The starting design was a 65-residue minibinder that laid two helices against a bacterial putative zinc ribbon domain-containing protein.

Starting binder: GKTKKERKEEKRQEIERIFRELQKLKKEILEILKEEGFSEEELREIGLMLMAVIIAVIKILLKAI

Target: MEEKICQSCGMNMKSAEDFGTNADGTRNEEYCIYCYQNGTFTRDVTMEEMVETNLEYLDHWNKETGNNFTPDEARPMLREFLSILKRWNKE

A model of the two together, with the target as the first chain:
Amino acid sequence: MEEKICQSCGMNMKSAEDFGTNADGTRNEEYCIYCYQNGTFTRDVTMEEMVETNLEYLDHWNKETGNNFTPDEARPMLREFLSILKRWNKE
Amino acid sequence: GKTKKERKEEKRQEIERIFRELQKLKKEILEILKEEGFSEEELREIGLMLMAVIIAVIKILLKAI
Repeated sequence: MEEKICQSCGMNMKSAEDFGTNADGTRNEEYCIYCYQNGTFTRDVTMEEMVETNLEYLDHWNKETGNNFTPDEARPMLREFLSILKRWNKE
Repeated sequence: GKTKKERKEEKRQEIERIFRELQKLKKEILEILKEEGFSEEELREIGLMLMAVIIAVIKILLKAI
């Protein structure tokens, strides 16, 4: 199984249970289970609200990326990172 | 053949793979610097710089496709 990056929250989707679900119950390849279920996003949030959600899990994010950022250091970087994901990227 | 949409999606998936590889290299660089005695503050500053460069390059690649 190829690892993918959730196009909503940016988490790595490493195993089958990490992936979201389409309306027909099949696996969604673009969004994780926490962001996308039954063909819809689980939360109606702005990109800035998603940045704050990611900051609540900063310890996990730091471990995954090998960083030791503080929330204030991470916030502008998360903003830039989320802005390139399909959910938040304006054409 | 492949459609324009399919070629763009294939390139996007490759850029995503490159992002993950750059993250791995960043971790390796930070581990080497940690072994060489760099302070926690220095490691955070270098990590921020490396991550900013990685994201900037990925943005350029995504705009090019």

The binder's first helix set F19 against target I5 and F81, with charged side chains on either side reaching mostly for backbone and polar groups. The second helix ran L48, M51, I55, I58 and L62 along a largely hydrophobic strip formed by target F69, M77, F81 and I84. Salt bridges flanked this row, from binder R44 to target E73 and from binder K59 to target E80. All structures here, and every gain, loss or lack of change, were computed rather than measured.

Trial 1 made the replacement K26->R in the binder's first helix, and predicted binding was reduced. Arginine made the same hydrogen bonds as lysine, to target N67 and the backbone of T65, and binder R44 even gained contacts. The contacts therefore did not explain the decline.

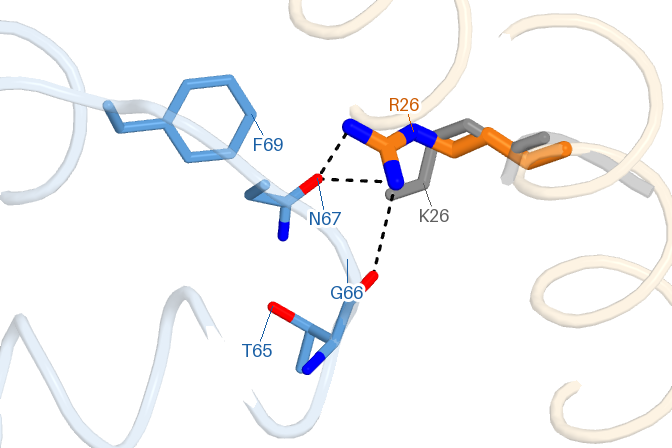
K26->R beside target T65, G66, N67 and F69, with the old side chain in gray, the new one in orange and target residues in blue. Each close-up shows one of several predicted models, with close polar atoms joined by dashes; the text counts only contacts that most of the models share.

Trial 2 combined E9->V and I55->V, and the modelled interface deteriorated sharply. Binder E9 had formed a salt bridge with target K86, while I55 had rested on target M77, E80 and F81. The variant could not be placed reliably. Losing the charge or shortening a central side chain could each have been responsible.

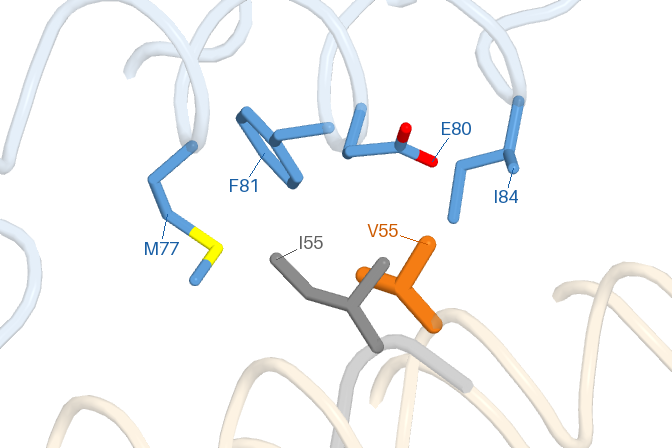
I55->V with target M77, E80, F81 and I84.

With E16->K and I58->L in trial 3, predicted affinity fell steeply. Binder E16 had hydrogen-bonded to the backbone of target I5, and I58 had leaned on target I84. The binder's position became uncertain, and the charge reversal could not be separated from the change in branching.

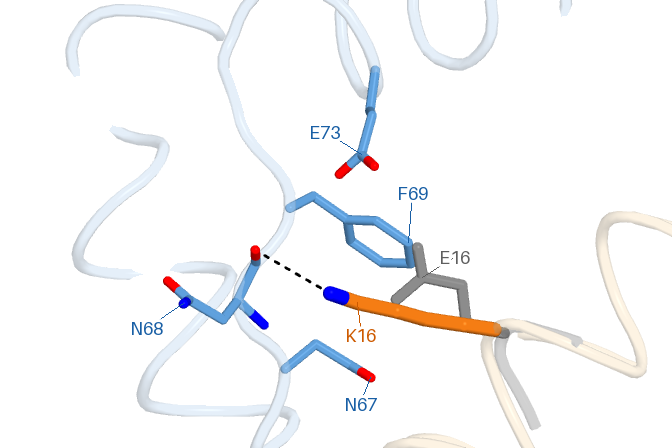
E16->K with target N67, N68, F69 and E73, the old binder superimposed on the new pose.

In trial 4, L62->M was predicted to destabilize the complex. Leucine, near the end of the second helix, had sat against target I84, whereas the more flexible methionine found no lasting partner. On the other helix, binder E16 also lost its hold on target I5.

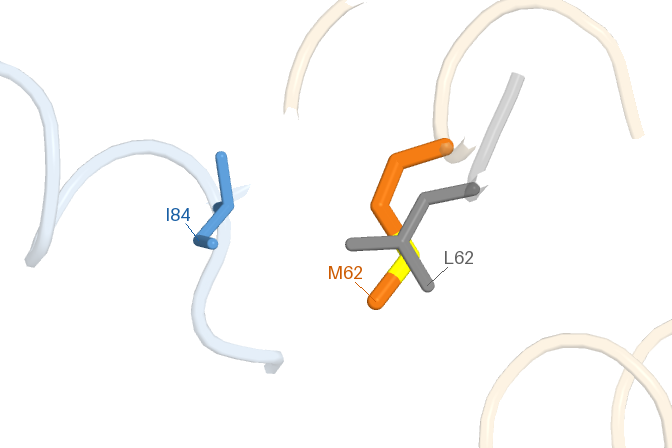
L62->M next to target I84.

Trial 5 introduced R44->E, and predicted binding was greatly reduced. Arginine had lain against target N68 and paired with target E73. Glutamate would put two negative charges together there, a likely cause, although the variant's placement was too uncertain to show it.

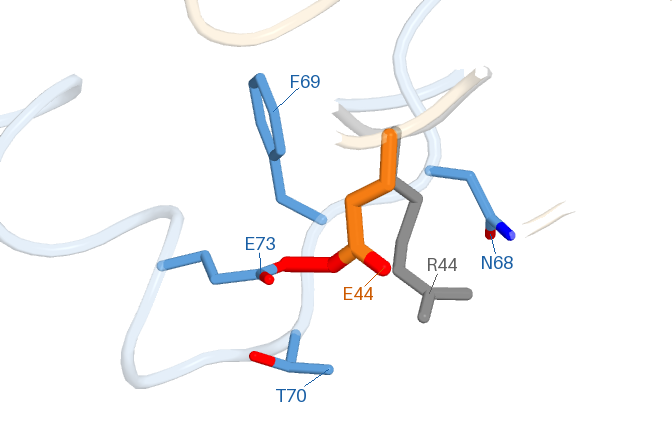
R44->E with target N68, F69, T70 and E73.

E16->L followed in trial 6, and the modelled interface deteriorated. Leucine could not make glutamate's hydrogen bond to the backbone of target I5, and only grazed I5 and Q7. The salt bridge from binder E9 to target K86 also disappeared. This part of the first helix seemed to need a polar attachment.

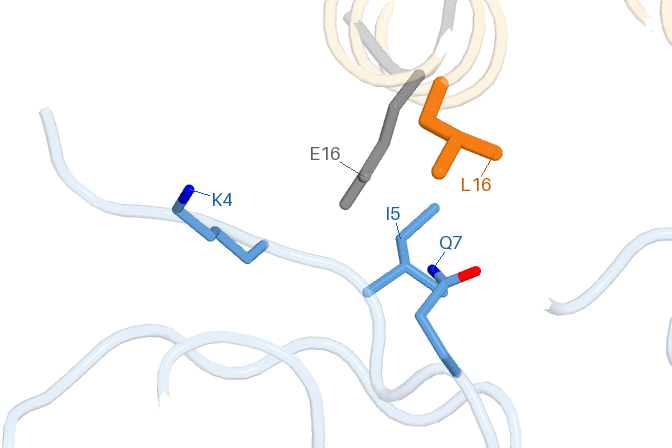
E16->L with target K4, I5 and Q7.

Trial 7 tested R44->H, and predicted affinity fell. Histidine hydrogen-bonded to target N68 and E73 and lay against both and F69, but the salt bridge was gone, as were hydrogen bonds from binder E16 and E40. Taken with the glutamate result, this suggested that position 44 needed a positive charge, which histidine mostly lacks at neutral pH.

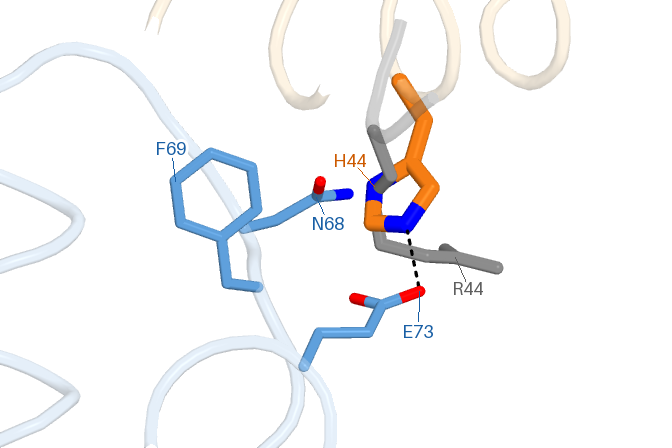
R44->H among target N68, F69 and E73.

Trial 8 paired R12->I with I55->M and was predicted to be strongly deleterious. Binder R12 had donated hydrogen bonds to target Q7 and the backbone of I84, which an isoleucine side chain cannot do. Methionine meanwhile replaced a compact, branched residue over target M77 and F81. No dependable pose emerged, and neither replacement could be singled out.

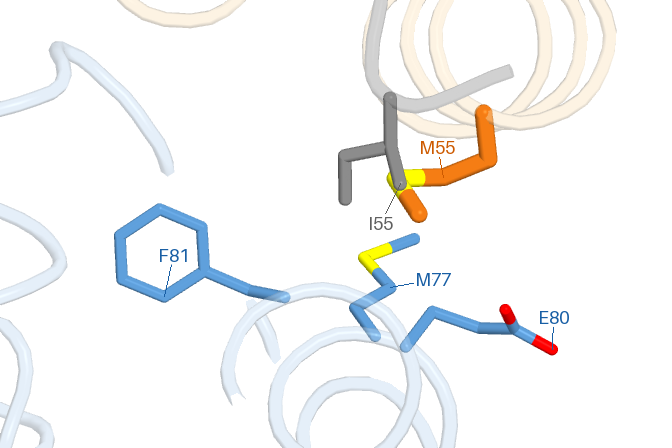
I55->M with target M77, E80 and F81.

Trial 9 paired F19->Y with R20->L, and predicted binding was improved. Tyrosine kept the ring against target I5 and F81. Leucine gave up arginine's hydrogen bond to the backbone of target E3 but stayed in contact with E3 and I5, and binder E16 gained a salt bridge to target K4. Removing a neighboring positive charge may have freed E16 for that pairing, though the tyrosine could also have contributed. Both replacements were carried forward in the best design so far.

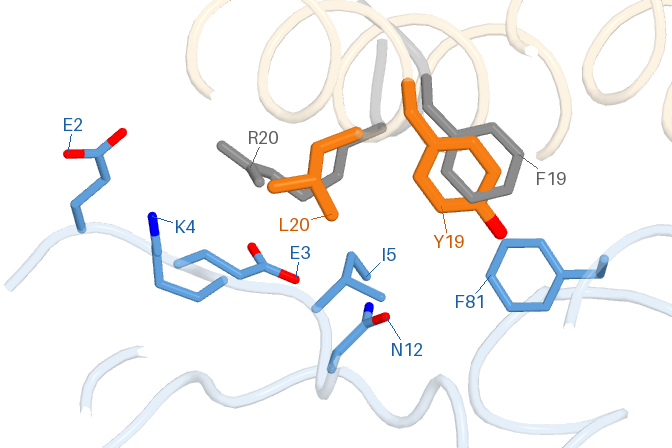
R20->L and F19->Y with target E2, E3, K4, I5, N12 and F81.

On that background, trial 10 made K26->A, and predicted affinity rose. Alanine lost lysine's hydrogen bonds to target T65 and N67, and binder R12 lost its bond to target Q7. In exchange, binder K27 hydrogen-bonded to the backbone of target K63, and binder M51 reached target T65. Since arginine had done worse than lysine, a small residue here may have let the helices settle better against the target. A26 joined Y19 and L20 in the best design so far.

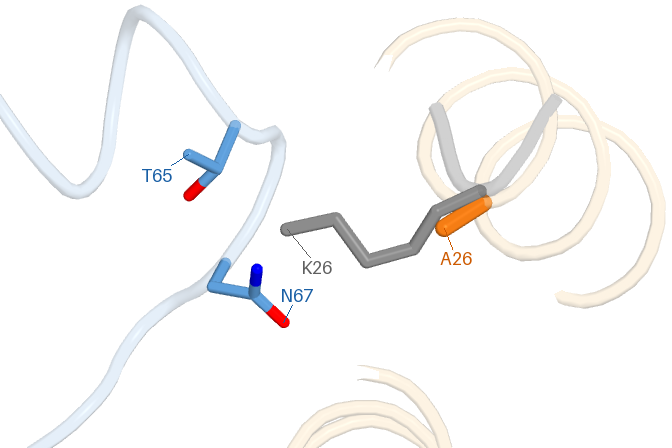
K26->A beside target T65 and N67.

In trial 11, L48->M and A52->K together left predicted binding essentially unchanged. Binder L48 by now touched target F69, E73 and M77, and methionine covered the same residues. Alanine 52 had made no regular contact, and lysine only brushed target M77. Neither replacement was kept.

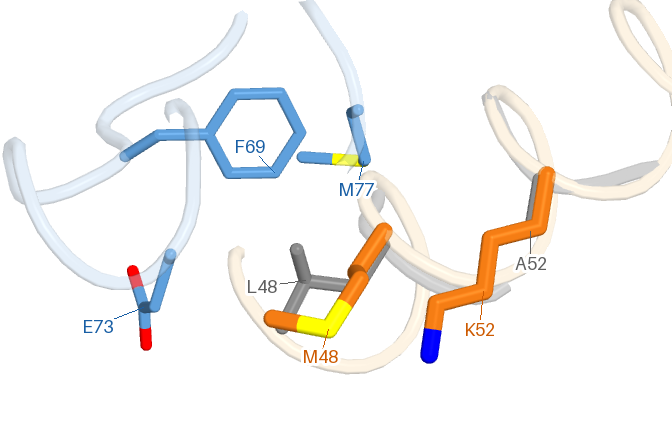
L48->M and A52->K with target F69, E73 and M77.

L25->I, in trial 12, was predicted to be neutral. Neither side chain engaged the target from this first-helix position, so exchanging one aliphatic isomer for another had little to act on, and leucine stayed.

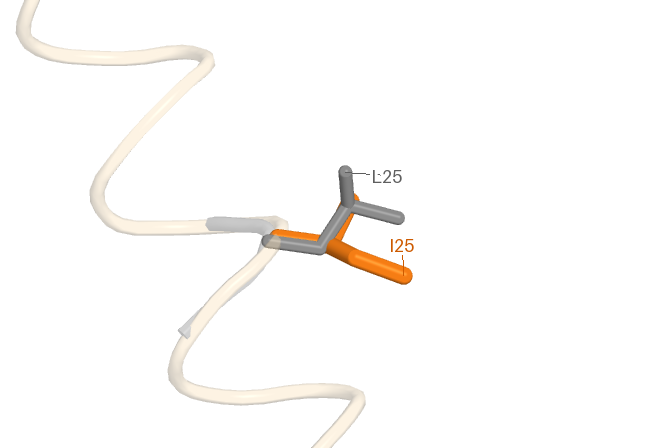
L25->I, with no target residue near enough to be drawn.

Trial 13 made L48->F, and predicted affinity held about level. The ring kept leucine's contacts with target F69 and M77 but not E73, while binder R12 recovered its hydrogen bond to target Q7. The patch appeared to accept a larger hydrophobic residue without rewarding it, and the replacement was not retained.

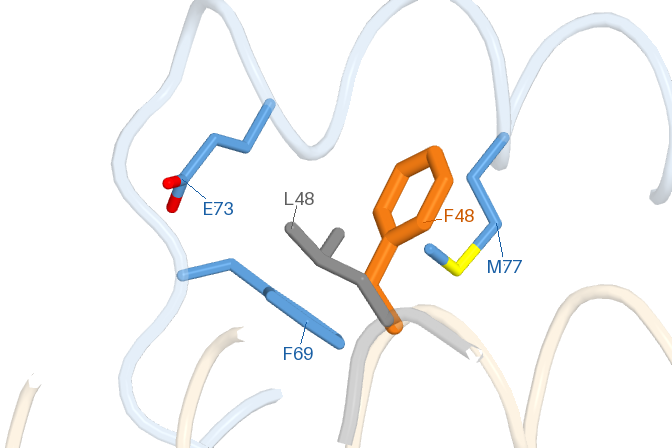
L48->F with target F69, E73 and M77.

Trial 14 combined I18->L and I58->A, and the modelled interface was about as good as before. Binder position 18 had no consistent target contact with either residue. At 58, isoleucine's packing against target I84 dwindled to a light touch. That bulk seemed dispensable, at least in this pairing, perhaps because binder K59 and L62 also covered I84. The pair was not carried forward.

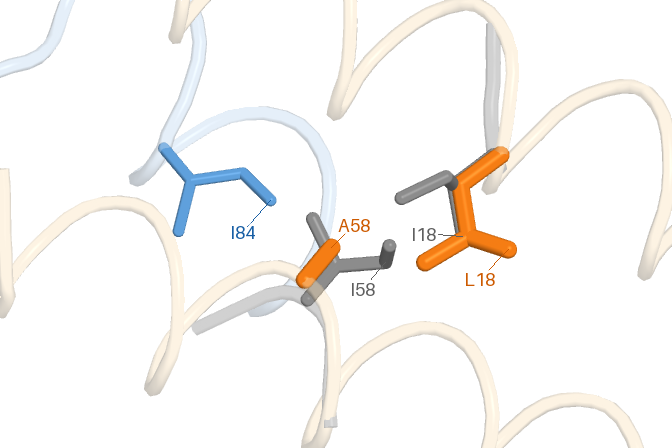
I58->A and I18->L, shown with target I84.

With E36->M and A52->K in trial 15, predicted binding was effectively unchanged. Neither binder position held on to the target before or after. Binder M51 picked up target W61 and binder L48 let go of target E73, with no clear net effect, so the best design so far stood.

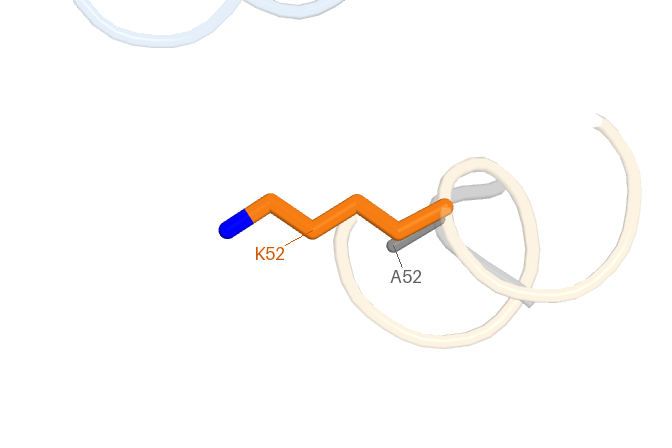
A52->K, with no target residue close enough to show.

Trial 16 introduced I55->N, which was predicted to destabilize the complex. In the best design so far, isoleucine sat against target E80 and F81, whereas asparagine only skimmed target M77 and F81. A polar amide was probably a poor match for this oily surface, where it would shed water without gaining a hydrogen bond.

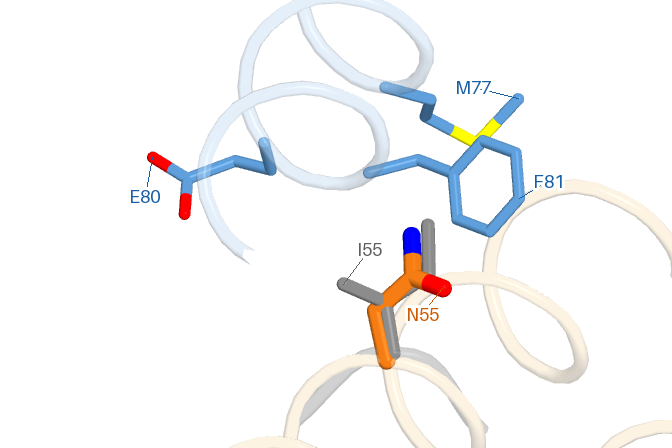
I55->N facing target M77, E80 and F81.

Trial 17 tested L48->M alone, and it was predicted to be neutral. Methionine again matched leucine's contacts with target F69, E73 and M77, and binder M51 added target W61. This argued against a sizeable effect of methionine having been masked in trial 11. Leucine remained.

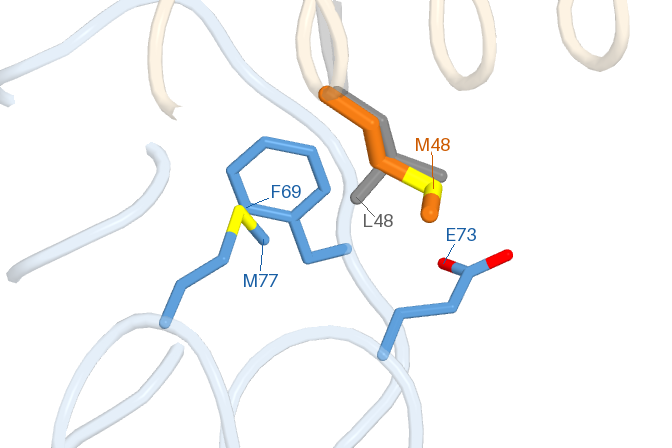
L48->M with target F69, E73 and M77.

After Q23->I in trial 18, predicted affinity stayed much the same. Glutamine had only just reached target T65, and isoleucine made fuller contact with it, but binder K27 lost its hydrogen bond to the backbone of target K63. The changes may have offset each other, and glutamine was kept.

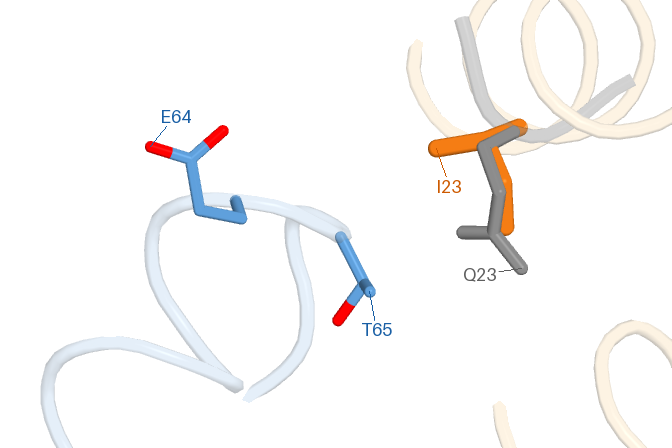
Q23->I beside target E64 and T65.

Trial 19 made L62->A, and the modelled interface deteriorated. Alanine no longer reached target I84, and binder R44 stopped packing against target N68. Methionine had also lost I84, which suggested that leucine's particular length and shape mattered at this end of the helix.

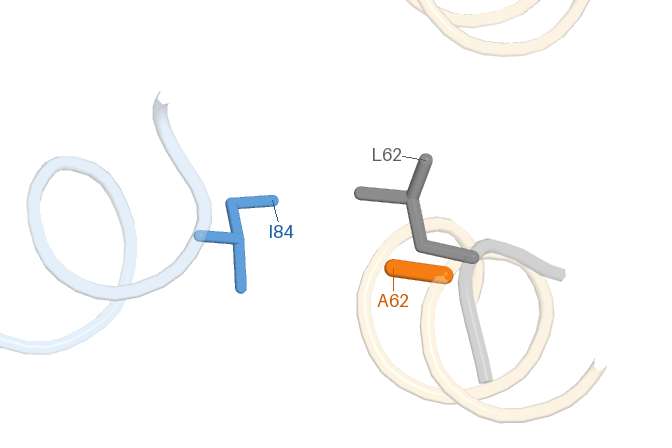
L62->A with target I84.

The best design overall was the one from trial 10, carrying F19->Y, R20->L and K26->A. Its predicted binding was greatly improved over the start, and its interface was modelled with confidence.

Final binder: GKTKKERKEEKRQEIERIYLELQKLAKEILEILKEEGFSEEELREIGLMLMAVIIAVIKILLKAI

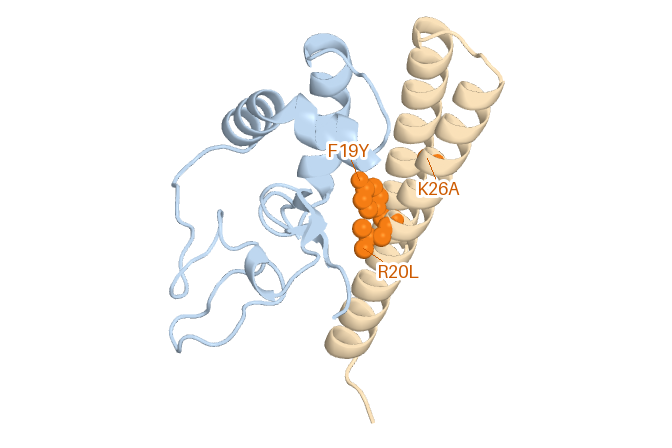
The whole final complex, with the target in pale blue, the binder in pale orange and the side chains that differ from the start as orange spheres.

Against this target, the predictions favored a hydrophobic second helix along the strip from target F69 to I84, held at its edge by binder R44 opposite target E73. Binder position 55 did best as isoleucine over target F81, and position 62 as leucine on target I84. Position 48 accepted leucine, methionine or phenylalanine, and position 58 tolerated alanine in the one pairing tested. Binder M51 and K59 also contacted the strip but were never varied.

On the first helix, the predictions favored Y19 and L20 together around target I5, and a small residue at 26, even at the price of hydrogen bonds. Glutamate was preferred at 16, where it could reach target K4 and the backbone of I5. Binder E9 and R12 kept their contacts around target K86, though they were replaced only in pairs and their individual worth remained uncertain. Replacements at binder positions 18, 23, 25, 36 and 52 offered no clear predicted gain. The changes to avoid in the binder were removing or reversing the charge at 44 or 16, a long basic residue at 26, a polar one at 55, and a side chain at 62 that failed to stay on target I84.